Designing a minibinder against an Asl1-like glycosyl hydrolase domain

A methionine, set in a short strand near the end of the chain, marks this site on an Asl1-like glycosyl hydrolase catalytic domain-containing protein from Chloroflexota. The binder is an 81-residue miniprotein. All structures and binding effects here are predicted by computer, not measured in a laboratory.

Target: MAPTGFDNGTNAWADDRYIAGMAAAGAANVADCIGVHHNAGATSPTARSGHPAGSHYSWYYPPMVDLYSGAFGGSRPLCFTELGYLSSEGYPGIPPNFAWASGTSVAEQAQWLAEAVSLSNQSGKVRMVIVYNVDFTFYDPNGDPQAGYAIIRPGGSCPACDSLSGVIPR

Starting binder: DRRFDFERVPVDADDDDADDDVEAWARESNGRLLLLVRFGDNTYLIVGQLGFSVRLDDDFELRVDVDDDGDVVARLRRRSS

That methionine is the target's M128. Binder residues 45 to 49 pair with the stretch around it, backbone to backbone, while binder R27 and S29 meet the target's tail. Each mutant is compared with the template, the best design so far. Edits are always in the binder, and residues numbered above 81 always belong to the target.

Q: What do S29R, D41G and Q49R do together?

A: Computed binding goes up. S29 hydrogen-bonds to the backbone of target P169, whereas the longer R29 lies against P169 and R170 and bonds to the R170 backbone. R49 keeps the backbone pairing with R127, and position 41 has no lasting contact either way. The wider grip on the tail may help, though no edit is tested alone. This mutant becomes the template.

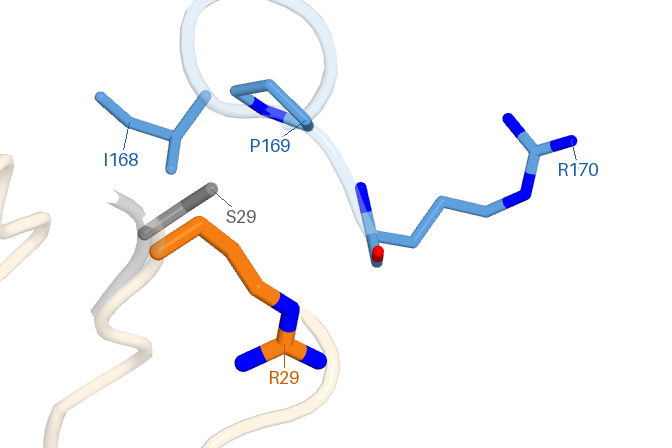
S29R beside target I168, P169 and R170, with the old side chain gray, the new one orange and target residues blue. Throughout, dashed lines are the polar contacts of just the one model drawn; the description keeps to bonds found in a majority of the models.

Q: How does a mutant with R27T, R29M and T43K fare?

A: Computed binding goes down sharply, and the mutant cannot be placed reliably on the target. In the template, R27 hydrogen-bonds to the backbone of S165, I168 and P169, R29 holds the tail's end, and T43 bonds to D135. Threonine is probably too short to replace R27, but any of the edits could be responsible.

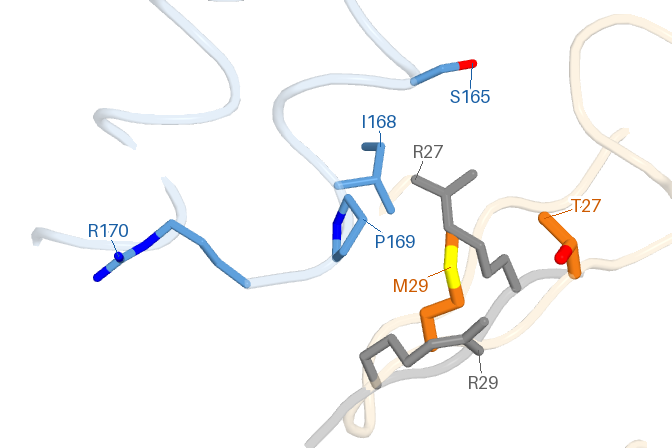
R29M and R27T near target S165, I168, P169 and R170.

Q: What follows from L45V alone?

A: Computed binding goes down a long way. V45 keeps leucine's backbone pairing and side-chain contact with target V131 and adds V134, while R27 loses its bond to P169. These small changes do not explain so large a drop. Leucine's length and shape may simply fit better.

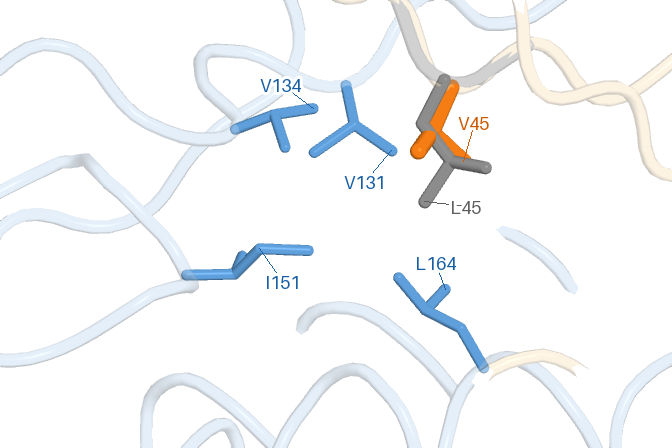
L45V among target V131, V134, I151 and L164.

Q: What about R29Y, R32Q and L45G?

A: Computed binding goes far down, with no dependable bound structure. The edits replace the side chains touching target P169, R170, N121 and V131. Glycine offers V131 no side chain and tends to destabilize strands, a plausible part of the loss.

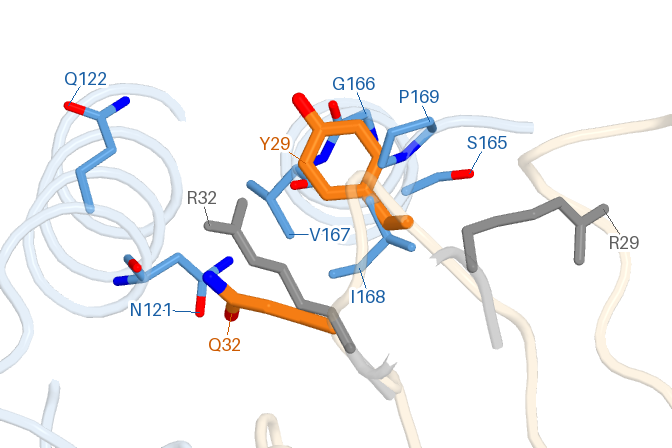
R29Y and R32Q laid onto the template's pose, near target N121, I168 and P169.

Q: Where do R27K, L45N and G51P lead?

A: Computed binding goes down steeply, and the binder's position is uncertain. Lysine keeps R27's charge but lacks its broad hydrogen-bonding head, asparagine brings a polar group to the oily V131, and proline stiffens a backbone that bonds to R127. Their effects cannot be separated.

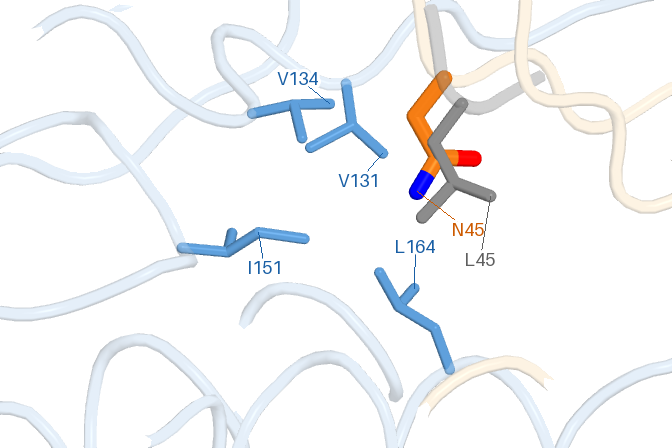
L45N among target V131, V134, I151 and L164.

Q: What happens with R29W by itself?

A: Computed binding goes down heavily. Tryptophan rests against target I168 and P169 but gives up arginine's bond to the R170 backbone. Nearby, R27 loses its bonds to S165 and I168. The bulky ring appears to disturb a polar network that its own contacts cannot replace.

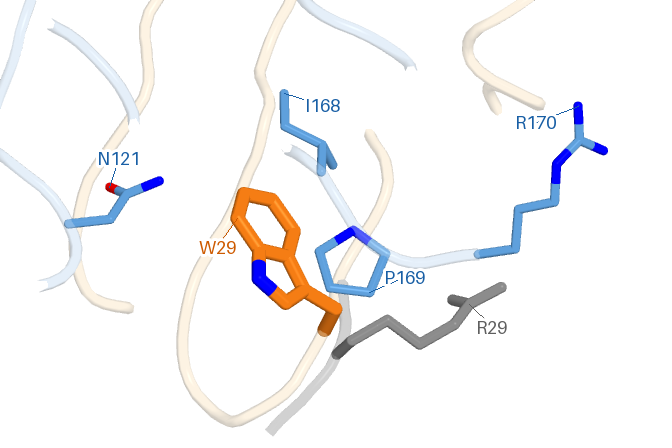
R29W beside target N121, I168, P169 and R170.

Q: How do R27Y, R29E and G48Y affect the complex?

A: Computed binding goes down greatly, and no trustworthy arrangement emerges. Both arginines at the target's tail are gone, and glutamate cannot donate hydrogen bonds to backbone carbonyls as they can. Tyrosine also adds bulk where G48 only grazes R127 and M128. Any of these may contribute.

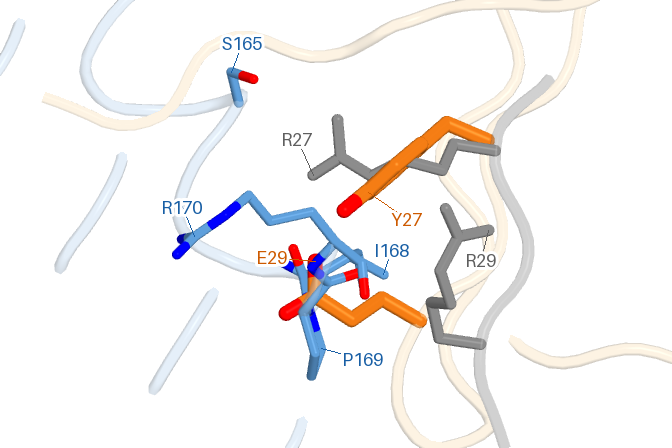
R27Y and R29E laid onto the template's pose, near target S165, I168, P169 and R170.

Q: What comes of R2Q, R29I and F52Y?

A: Computed binding goes down by a wide margin. Y52 trades phenylalanine's contact with M128 for target D32 and R127, hydrogen-bonding to the latter. I29 touches R170 without bonding to it, and Q2 loses a faint contact with C161. As with R29W, R27's bonds to S165 and I168 disappear, suggesting that position 29 influences its neighbor.

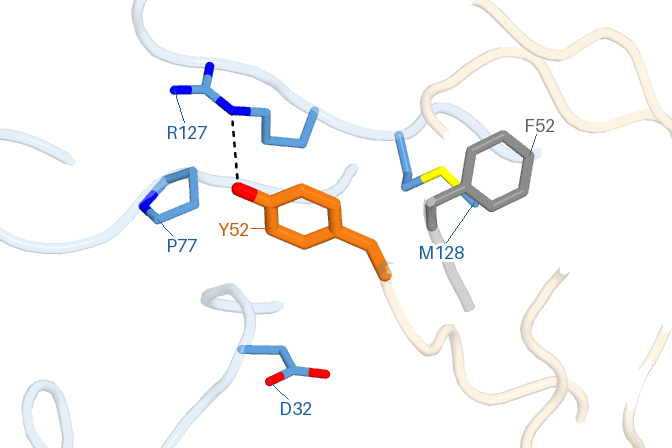
F52Y among target D32, P77, R127 and M128.

Q: What is the effect of V47A?

A: Computed binding goes up. Like valine, alanine touches target V117 and pairs with the V129 backbone. Elsewhere, R3 gains I152 and a bond to the G156 backbone, while F4 loses L164 and S165 and R27 loses its bond to P169. The smaller side chain may let the binder settle differently, but the contacts give no clear reason. The template now carries A47.

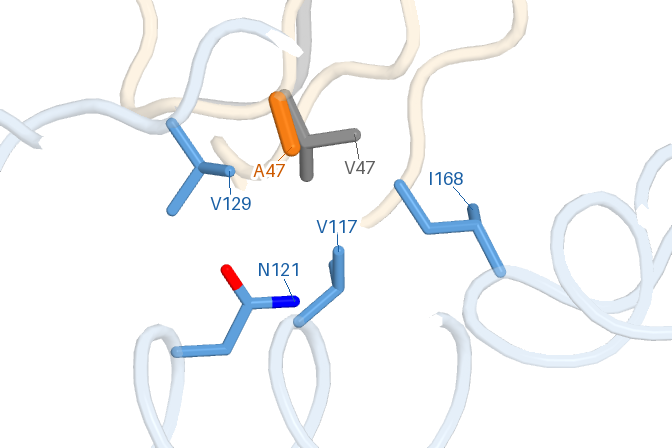
V47A among target V117, N121, V129 and I168.

Q: How does the combination F4M, R32I and Y44T turn out?

A: Computed binding goes far down. M4 still meets target C161, and position 44 remains marginal. I32 touches I168 in place of arginine's contact and backbone bond with N121, while the binder's V54 leaves M128. The loss cannot be pinned on one edit.

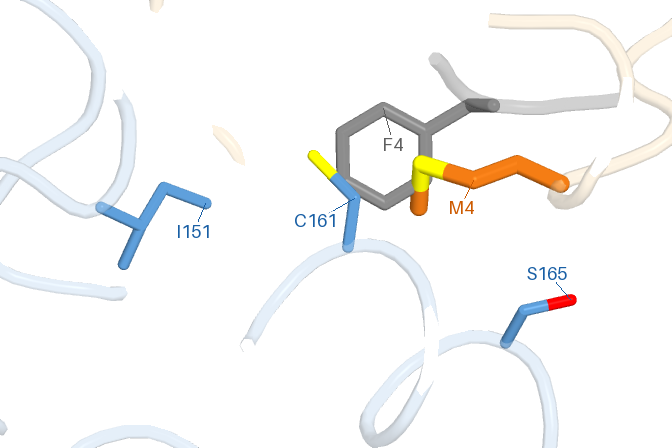
F4M near target I151, C161 and S165.

Q: And F4V, I46R and F52E?

A: Computed binding goes down drastically, leaving no credible docked structure. I46 covers target M128 and I130, and F52 also covers M128, so putting charges on this nonpolar patch is a likely cause. The side chain facing C161 shrinks as well.

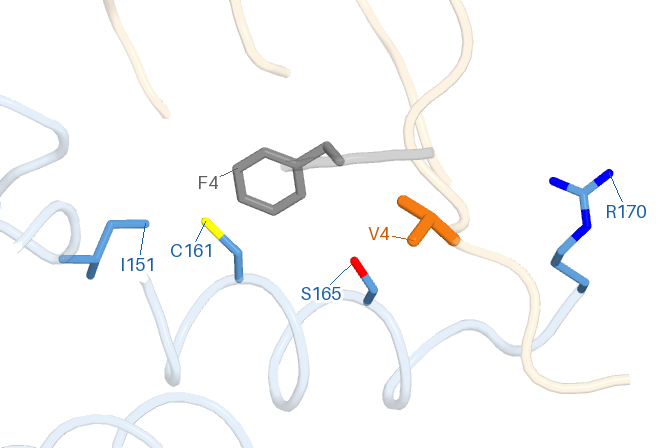
F4V laid onto the template's pose, near target I151, C161, S165 and R170.

Q: What do R3K, R29T and V54I bring?

A: Computed binding goes down sharply. K3 stays against target C158 and C161 but loses I152 and the bond to G156. T29 bonds to the backbone of P169 but no longer R170, and I54 only brushes M128 and I130, which valine contacts well. Several modest losses may add up.

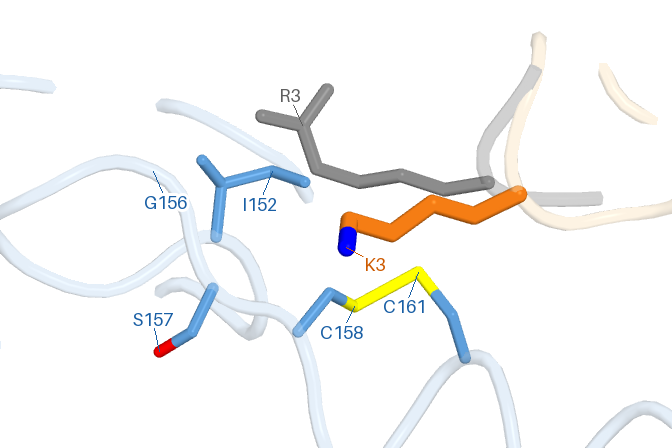
R3K beside target I152, G156, C158 and C161.

Q: What is the result of L33V, L34M and I46V?

A: Computed binding goes up. V46 keeps isoleucine's contacts with target M128 and I130, the flexible M34 meets L164 where leucine met I168, and position 33 still just skims I168. A47 loses touch with V117. All three edits keep nonpolar chemistry and may refine the fit, though none can be credited alone. They pass into the template.

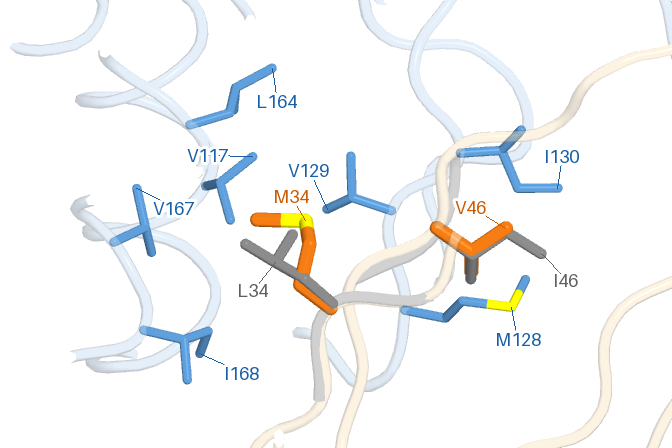
I46V and L34M with target M128, I130, L164 and I168.

Q: What does R32L do on its own?

A: Computed binding holds about level. Leucine still lies against target N121 without arginine's backbone bond, and the binder gains backbone bonds to R127 at positions 49 and 51. The bond to N121 therefore seems dispensable. The template keeps R32.

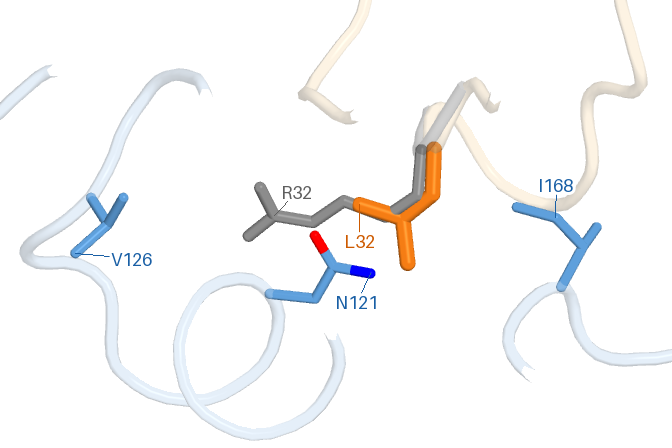
R32L near target N121, V126 and I168.

Q: How do A24V, G48S and G51P play out?

A: Computed binding is essentially unchanged, although the binder sits differently. S48 hydrogen-bonds to the target's R127 backbone and touches M128, both of which glycine only grazed. P51 gains a backbone bond to R127, and position 24 has no regular contact. Proline at 51 is thus tolerated in this setting, but the edits are not kept.

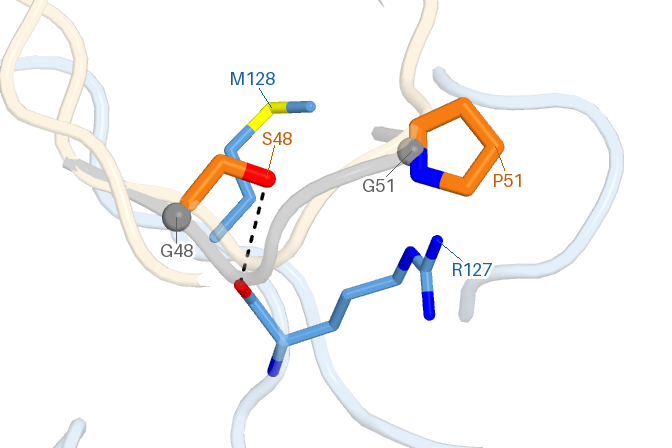
G48S and G51P beside target R127 and M128.

Q: What happens with E7D, R32L and A47V?

A: Computed binding stays about the same. V47 restores contact with target V117, L32 again touches N121 without bonding, and position 7 has no stable partner. F4 gains I151, and F6 and M34 gain I168, while R27 loses its bond to S165. Alanine's earlier advantage may depend on the surrounding residues. The template stands.

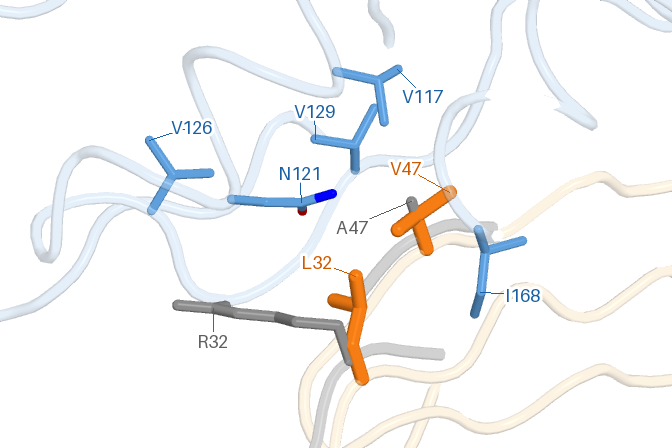
A47V and R32L among target V117, N121, V129 and I168.

Q: What does R49H change?

A: Computed binding hardly moves. Histidine keeps the backbone pairing with target R127, rests against that residue and bonds to the V126 backbone. It also removes a positive charge close to R127's own. Since this brings no clear gain, the shared backbone pairing probably matters more than the side chain. R49 stays.

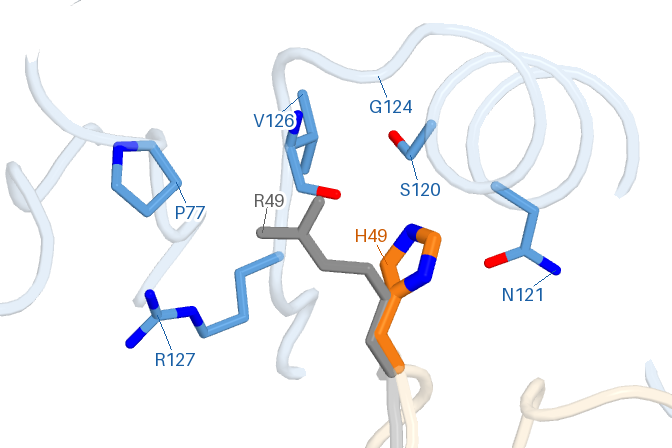
R49H near target G124, V126 and R127.

The best design overall carries S29R, L33V, L34M, D41G, I46V, V47A and Q49R. Its computed binding is far above the starting binder's, and its interface is predicted with confidence.

Final binder: DRRFDFERVPVDADDDDADDDVEAWARERNGRVMLLVRFGGNTYLVAGRLGFSVRLDDDFELRVDVDDDGDVVARLRRRSS

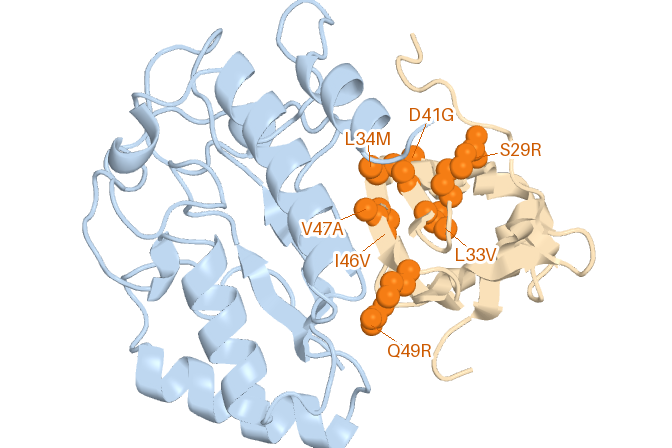
The final complex, with the target pale blue, the binder pale orange and side chains that differ from the start as orange spheres.

The predictions favor a binder strand that pairs with target R127, V129 and V131 through positions 49, 47 and 45. They favor leucine at 45, a small nonpolar residue at 47, and nonpolar cover for M128 and I130 from V46, F52 and V54, with M34 against L164. At the target's tail they favor arginines at 27 and 29, which bond to the backbone from S165 onward. R3 and F4 by C161, T43 by D135, and D5's salt bridge to R170 complete the modelled interface, though none is tested alone.

Positions 32 and 49 accept leucine and histidine respectively at little predicted cost. The predictions argue most directly against valine at 45 and tryptophan at 29. From combined edits only, they also discourage other replacements for L45 and R29, the loss of R27, and charges over M128 and I130.